Designing a minibinder against an archaeal D-aminoacyl-tRNA deacylase

A methionine on a strand of this archaeal D-aminoacyl-tRNA deacylase marked the binding site, its nonpolar side chain lying in a surface that also held many charged residues. The binder had 73 residues. All structures and effects on binding described here came from computation, not from experiment.

Target sequence: MPVLLFTSNNIASRNIAKMLIEKHGFIAKGENRWEKNGVALINTHAPSVLEVPTGFDTDYLLVLSSHKSKSGEKMLTAHFPGNWNEAKYGGDAKTLNVACGSRLKILVQELARANKTAWPVVMEADHHGPTCSVPIIFVEIGSTEEEWSDPAAAESVAVAVAASLMRNEKYESVLGIGGGHYAKEFTKLILETDCAVGHIAPKYTLDALDEAVFRQAIEKNVEPVKKVFVLKESTNRAHKRKIEEFCRMLGLEYAEMQDNPNAGKSNTRGIS

Starting binder: DDDYFSDDEIERLRRRSRDNRDFRRARRGGTYVYTLGKKTSPDGTIYILRLWYFIHEDGSTTELFLDIVKRFP

Modelled complex:
């Protein structure tokens, strides 16, 4: 079971927490603490990308947050923290967190089911802090104050979070290689198959990716990772050769994901 | 990577699989993986072209994506 974290000075975070308190039965247990069925919801008053409270005896932390982007795209997102390269926003450079791919898959499935907006549900590749030994998932409303304030978005996330707490399925988890910051292809993979995805290394991280960080991506998972999926269209030959060599060295299955044979048909509407 | 399966070859194999797959034996309501073809390179690496597909309760199918697995010697 997770501990749920929010910060009351973040519009999206506050709005999601309010829905959980008002409509999903979280009961006040103190000034900054609510509980339901042994799950704590805690107001941290701090930017979660920089730090999270420690000392919880919990399986993972679920952070209720906002996504901010220059493009201003409307979306519901979820991801693990971690830094493939430099630490631009919290955490340690070239340091990944522990991924819990089954939990992320369950949450994203429930987001897609509960979504009352016209906006896409998409995973993001690992980014920002904090660095922490307890697994962390960020669930987010993006990408501007308009979306952060949207009651349908807050309700969608709150319903998804609450529903995810009722599920405990385990899935085989894989390492995802390639794609953009918004991991559309890996989101499709986890929604349409029995696979989960742990860490996601987007295209722009691959030139600098070395063996040490790659070993973290394989080793720092709740579920064992034995397979690596590489996107054909967002990786070049040098990227592929490097990942192939790492897979050979570590005894991992290497699979290169091709174009969907029916791309552009009705069956591809859920990609965005 | 350009020398494992051409686009034309992939399309032919995918199309043939629709005519030749035995869907009657597959369990309904699940995701399945079908091997379309296999090649071995001179260095011994095995390339396996796979089709991922879903079988609906009514027996119809949806093709999800293709992958190419590499198995190193």
């Amino acid at each position: 079971m997770p501990v749920l974290l929010f910060t009351s000075n973040n519009i999206a975070s506050r709005n999601i927490a309010k829905m959980l308190i008002e409509k999903h039965g979280f009961i006040a247990k103190g000034e900054n603490r609510w509980e339901k069925n042994g799950v704590a919801l805690i107001n941290t008053h701090a930017p979660s990308v920089l730090e999270v409270p420690t000392g919880f005896d919990t399986d993972y932390l679920l952070v209720l947050s906002s996504h901010k982007s220059k493009s201003g795209e409307k979306m519901l997102t979820a991801h693990f923290p971690g830094n493939w390269n430099e630490a631009k926003y919290g955490g340690d450079a070239k340091t990944l967190n522990v991924a819990c791919g089954s939990r992320l898959k369950i949450l994203v499935q429930e987001l897609a089911r509960a979504n009352k907006t016209a906006w896409p549900v998409v995973m993001e590749a690992d980014h920002h802090g904090p660095t922490c030994s307890v697994p962390i998932i960020f669930v987010e409303i993006g990408s501007t104050e308009e979306e952060w304030s949207d009651p349908a978005a807050a309700e969608s996330v709150a319903v998804a979070v609450a529903a995810s707490l009722m599920r405990n399925e385990k899935y085989e988890s894989v390492l995802g290689i390639g794609g953009g910051h918004y991991a559309k292809e890996f989101t499709k993979l986890i929604l349409e198959t029995d696979c989960a995805v742990g860490h996601i290394a987007p295209k722009y991280t691959l030139d600098a990716l070395d063996e040490a960080v790659f070993r973290q991506a394989i080793e720092k998972n709740v579920e064992p990772v034995k397979k690596v999926f590489v996107l054909k269209e967002s990786t070049n030959r040098a990227h592929k050769r490097k990942i192939e060599e790492f897979c050979r060295m570590l005894g991992l299955e290497y699979a290169e994901m091709q174009d969907n044979p029916n791309a552009g048909k009705s069956n591809t509407r859920g990609i965005s | 990577d350009d020398d494992y399966f051409s686009d034309d070859e992939i399309e032919r194999l995918r199309r043939r699989s629709r005519d030749n797959r035995d869907f009657r034996r597959a369990r309904r309501g699940g995701t399945y993986v079908y091997t379309l073809g296999k090649k071995t390179s001179p260095d011994g690496t095995i390339y396996i072209l796979r089709l991922w597909y879903f079988i609906h309760e009514d027996g119809s199918t949806t093709e999800l994506f293709l992958d190419i697995v590499k198995r190193f010697p």

In the starting model, the binder's third strand paired with the target backbone: binder L66, I68 and K70 hydrogen-bonded to target Q258, E256 and Y254, respectively. Binder F65 rested against the target's methionine, M257, and against L189, while binder W52 on the second strand covered target T193, C195 and F229. Each candidate added mutations to the running best, initially this design.

Candidate 1. The predicted verdict on T61V+D67V was greatly reduced binding. Both positions lay on the third strand, where T61 had made no lasting contact and D67 had only grazed target F229 and A255 through Q258. No reliable bound arrangement emerged, so the contacts could not show which mutation was responsible. The starting design was kept.

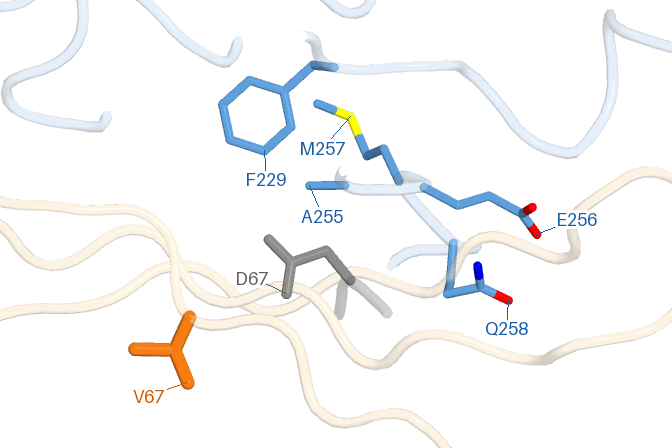
D67V overlaid on the earlier pose near target F229, A255 and M257, with the old side chain gray, the new one orange and target residues blue. The close-ups each come from a single predicted structure, whose polar contacts are dashed; the discussion ignores those that don't recur across predictions.

Candidate 2. With T61V+I68T, the binder's engagement was predicted to be severely impaired. Binder I68 had paired with the backbone of target E256 and leaned on Q258, but the variant could not be placed with confidence. Two failures now shared T61V, casting suspicion on it despite T61's lack of steady contacts. Neither mutation was retained.

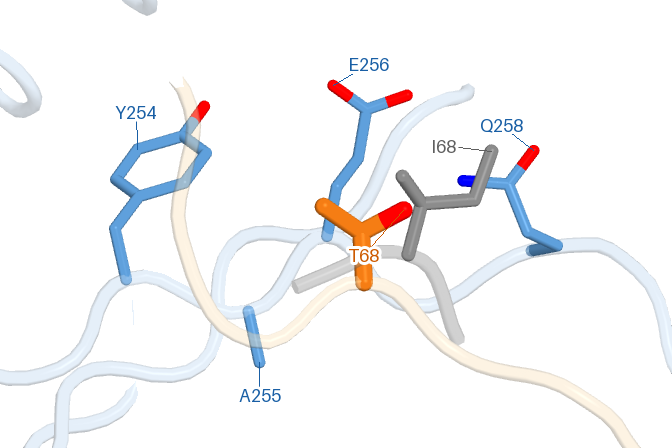
I68T overlaid on the earlier pose, beside target E256 and Q258.

Candidate 3. Following F23R+D67V, the target was expected to be bound better than by the running best. Binder V67 packed against target A255 and M257, which aspartate had only brushed, suggesting that this nonpolar patch preferred a hydrocarbon to a charge. As the pose shifted, binder W52 reached target L189 and binder L64 reached target K188, although packing on target Q258 was lost. Position 23 in the binder's helix made no steady contact either way, but a contribution from F23R could not be excluded. This became the running best.

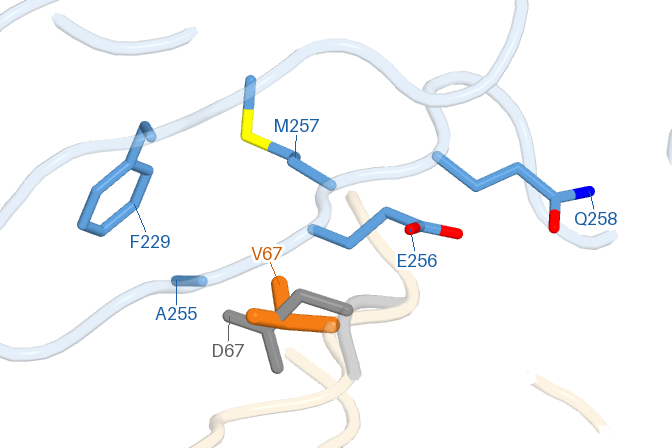
D67V among target F229, A255, E256, M257 and Q258.

Candidate 4. For F72K+P73D, the computed verdict was essentially unchanged binding. In the binder's terminal loop, F72 had lain against target E244, C247, R248 and Y254, and P73 had skimmed R248. Neither replacement held a contact. The pose shifted and binder R71 lost its salt bridge to target E253, but new links from binder D3 to target K232 and binder R14 to target N260 may have compensated. The pair was not adopted.

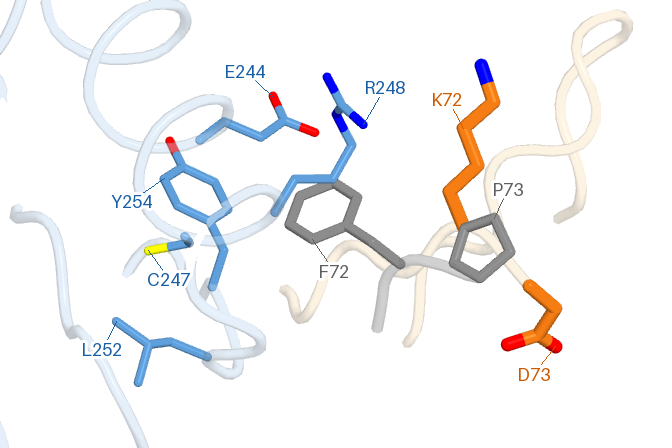
F72K+P73D near target E244, C247, R248 and Y254.

Candidate 5. On taking D1G+P73D, the binder was predicted to engage far more weakly. No dependable pose was found, although binder D1 had had no steady partner and P73 only a glancing one in target R248. The contacts did not explain this loss, and the running best stood.

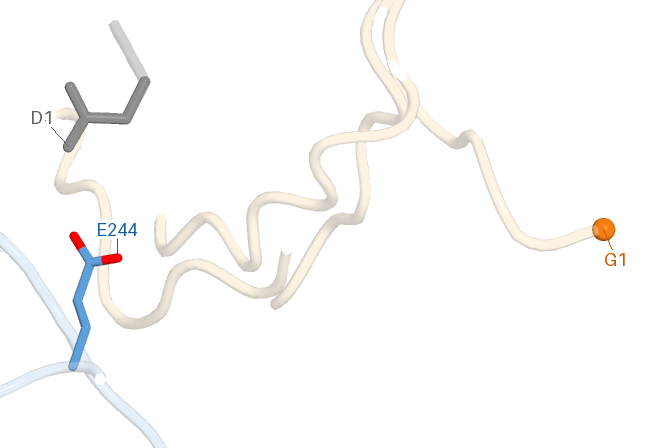
D1G overlaid on the earlier pose, with target E244.

Candidate 6. After A26R+T31S, modelled binding was better than that of the running best. On the binder's first strand, serine kept threonine's packing against target T193 but hydrogen-bonded to the backbone of target D194 instead of E192. The smaller side chain may have positioned its hydroxyl more freely. Binder loop position 26 had no steady contact before or after, and its share of the gain was unknown. Both mutations were carried forward.

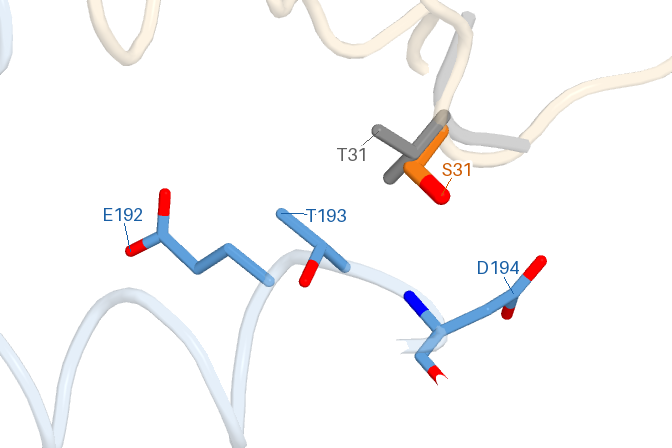
T31S beside target E192, T193 and D194.

Candidate 7. The prediction for E63Q+R71N was about the same binding. Binder position 63 stayed at the fringe of the interface, while N71 gave up arginine's salt bridge and most of its contact with target E253. That ion pair therefore appeared dispensable, as solvent-exposed ones often are. The running best was unchanged.

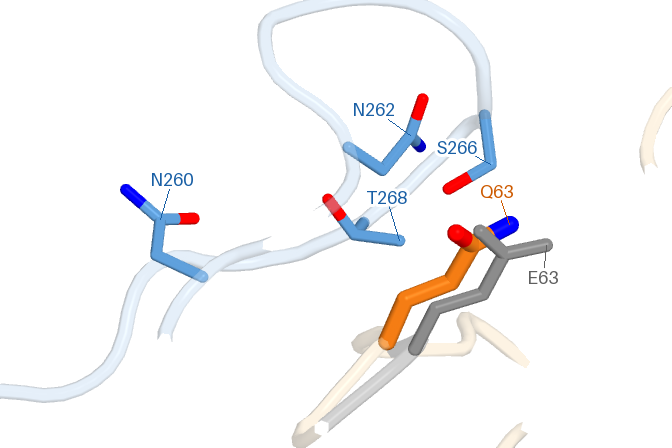
E63Q near target N260, N262, S266 and T268.

Candidate 8. With V67A+I68T, engagement was expected to be greatly impaired. The binder adopted a different pose, with A67 against target E192 instead of A255 and M257, and T68 lacking the backbone bond to target E256. Alanine fills less space and favors strands less than valine, which may have loosened the pairing, although I68T had also appeared in an earlier failure. Both were discarded.

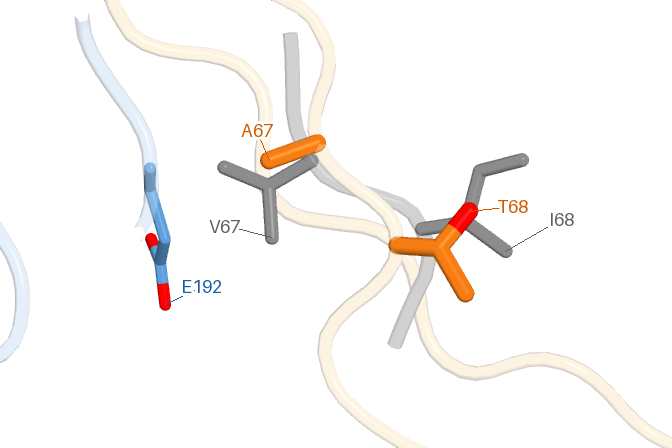
V67A+I68T near target E192, with the old binder overlaid on the new pose.

Candidate 9. Following G59V+F65D, predicted binding was far worse than for the running best, which was kept. Binder G59 had had no stable contact, whereas F65 had nestled among target K188, L189, M257 and D259. No credible complex was obtained, plausibly because a carboxylate replaced the ring beside nonpolar side chains and the acidic D259.

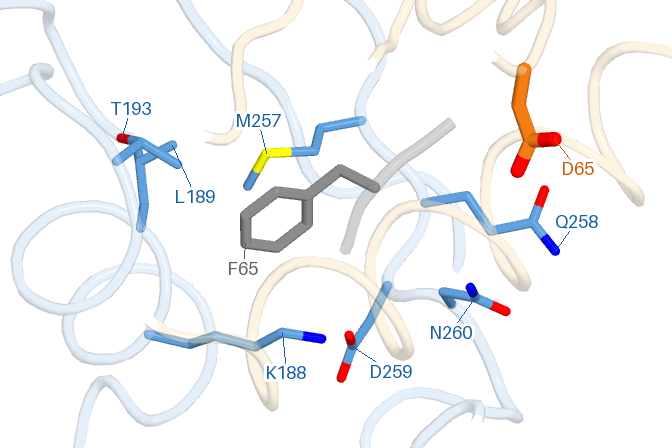
F65D overlaid on the earlier pose, among target K188, L189, M257 and D259.

Candidate 10. The modelled verdict on S31W+F65P was sharply reduced binding, with no trustworthy pose. Proline removed the aromatic ring and a backbone hydrogen-bond donor from the third strand, while tryptophan may have crowded target T193 and D194. Either could have sufficed, and neither was kept.

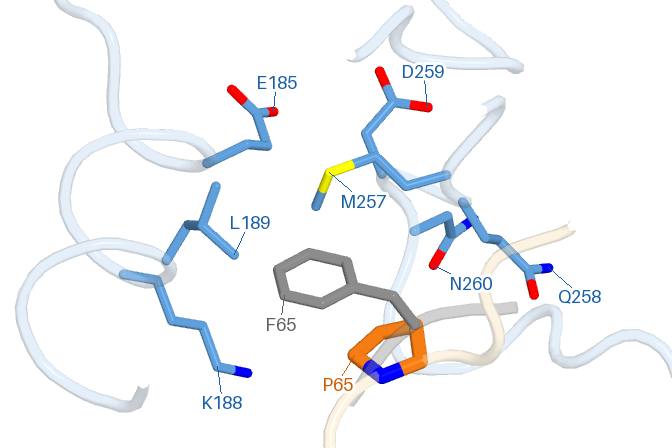
F65P with target K188, L189, M257 and D259.

Candidate 11. Given R25Y+K70E, the binder's engagement was computed to be badly impaired. Binder K70 had formed a salt bridge with target E244 and both packed and paired with target Y254. E70 held no contact in the different pose that resulted, consistent with repulsion from E244. Binder loop position 25 had no steady partner in either form. The pair was dropped.

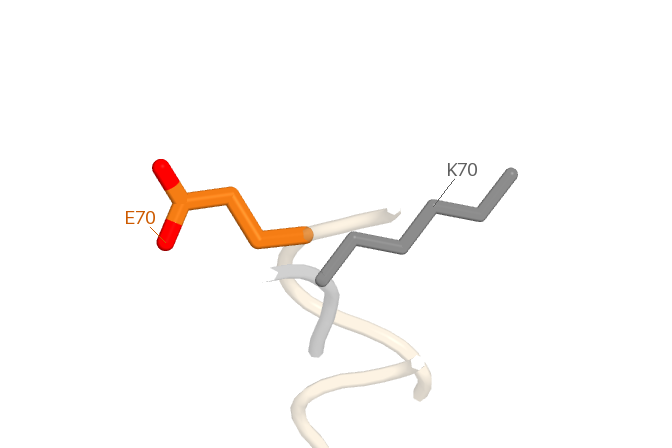
K70E, with the old binder overlaid on the new pose and no target residue near enough to draw.

Candidate 12. After S60L+F65E, the target was expected to be bound far worse than by the running best. Binder S60 had made no lasting contact, so the likelier cause was again an acid replacing the ring against target L189 and M257. The variant had no well-defined pose and was set aside.

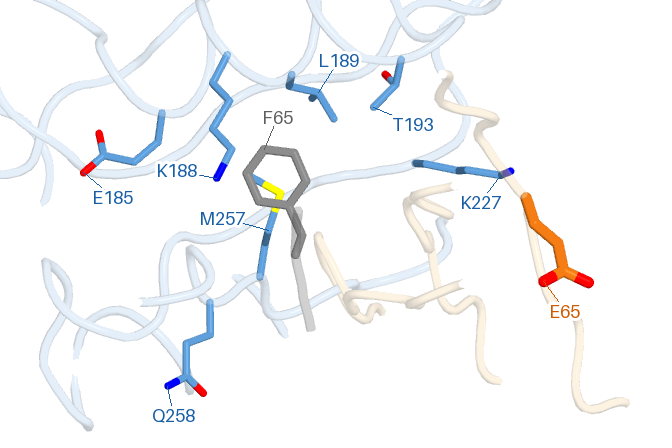
F65E overlaid on the earlier pose, near target K188, L189 and M257.

Candidate 13. The computed verdict on T61V+V67D was greatly reduced binding, and the binder could not be reliably positioned. V67D returned a charge to the patch at target A255 and M257. Yet the starting design had tolerated that aspartate, and every candidate containing T61V had failed, so T61V probably contributed. The running best stayed.

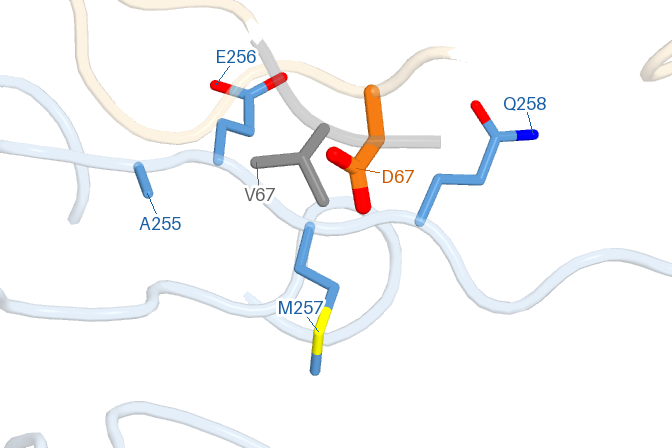
V67D overlaid on the earlier pose, beside target A255 and M257.

Candidate 14. With Y34E+F54K, engagement was predicted to be enhanced. On the binder's second strand, F54 had scarcely reached target E192, whereas K54 formed a salt bridge with it. Binder R50 also gained one with target E253. Better charge matching was a plausible cause, although Y34E, on the first strand and without steady contacts, was not tested separately. This became the running best.

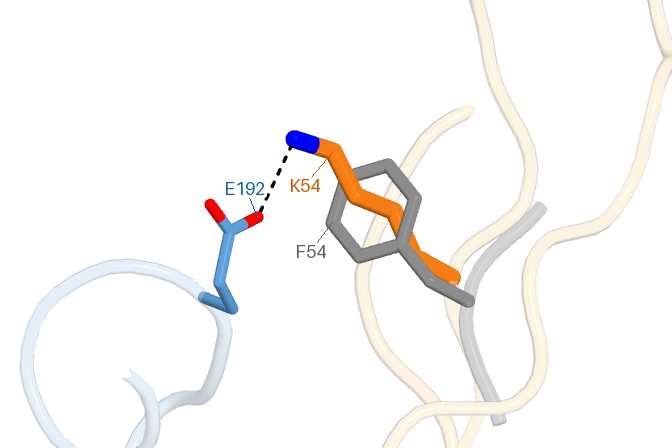
F54K beside target E192.

Candidate 15. Following L64N+K70N, modelled binding fell far below that of the running best. Binder L64 had packed against target K188 and E192, with backbone hydrogen bonds to K188 and N260, while binder K70 had held target E244 and Y254. Asparagine, short and a poor strand former, may have weakened both ends of the pairing. No convincing pose remained, and the pair was rejected.

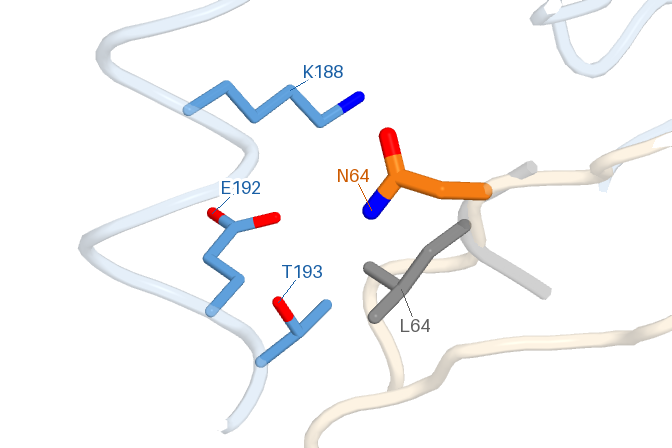
L64N near target K188, E192 and T193.

Candidate 16. The predicted verdict on R50S+F65V was reduced binding. Binder V65 still touched target M257 but lost the ring's contacts with K188, L189 and D259. Binder S50 lost the salt bridge to target E253, while also removing a like charge near target K227. The decline was milder than in the other candidates altering position 65, perhaps because valine remained nonpolar and suited a strand. Neither mutation was kept.

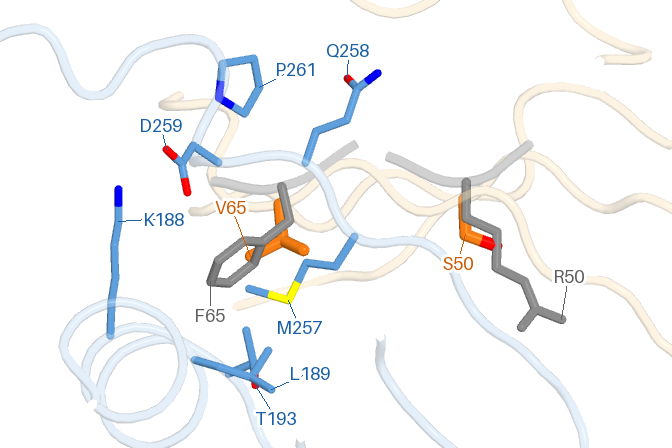
R50S+F65V with target K188, L189, M257 and D259.

The best design overall was candidate 14, carrying F23R+A26R+T31S+Y34E+F54K+D67V. It had a confidently modelled interface and was predicted to bind far better than the start.

Final binder: DDDYFSDDEIERLRRRSRDNRDRRRRRRGGSYVETLGKKTSPDGTIYILRLWYKIHEDGSTTELFLVIVKRFP

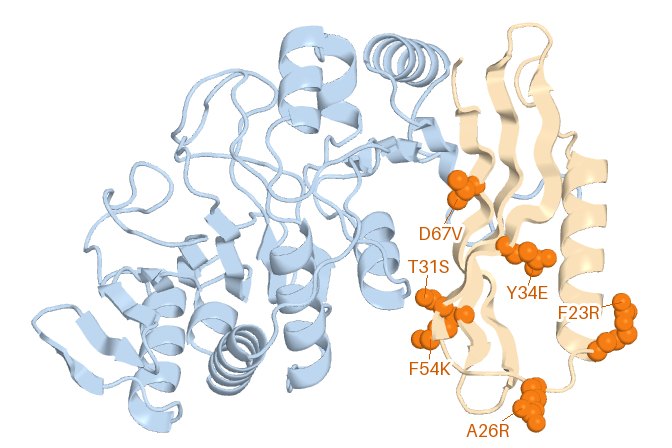
The final complex, with the target pale blue, the binder pale orange and side chains that differ from the start as orange spheres.

The predictions favored a binder strand whose backbone at positions 64, 66, 68 and 70 paired with target N260, Q258, E256 and Y254. Along it, they favored leucine at 64, a large nonpolar ring at 65 against target L189 and M257, valine at 67 against target A255 and M257, isoleucine at 68, and lysine at 70 facing target E244. Beside that strand, the best design had W52 covering nonpolar target residues, a small hydroxyl at 31 by target T193, and positive charges at 50 and 54 for target E253 and E192. Binder positions 63, 71 and 72 appeared more forgiving.

The predictions argued against acids at binder positions 65, 67 and 70, proline at 65, smaller or more polar side chains at the strand's main packing positions, and, for unexplained reasons, valine at 61. Because mutations always came in pairs, each single-position preference remained an inference.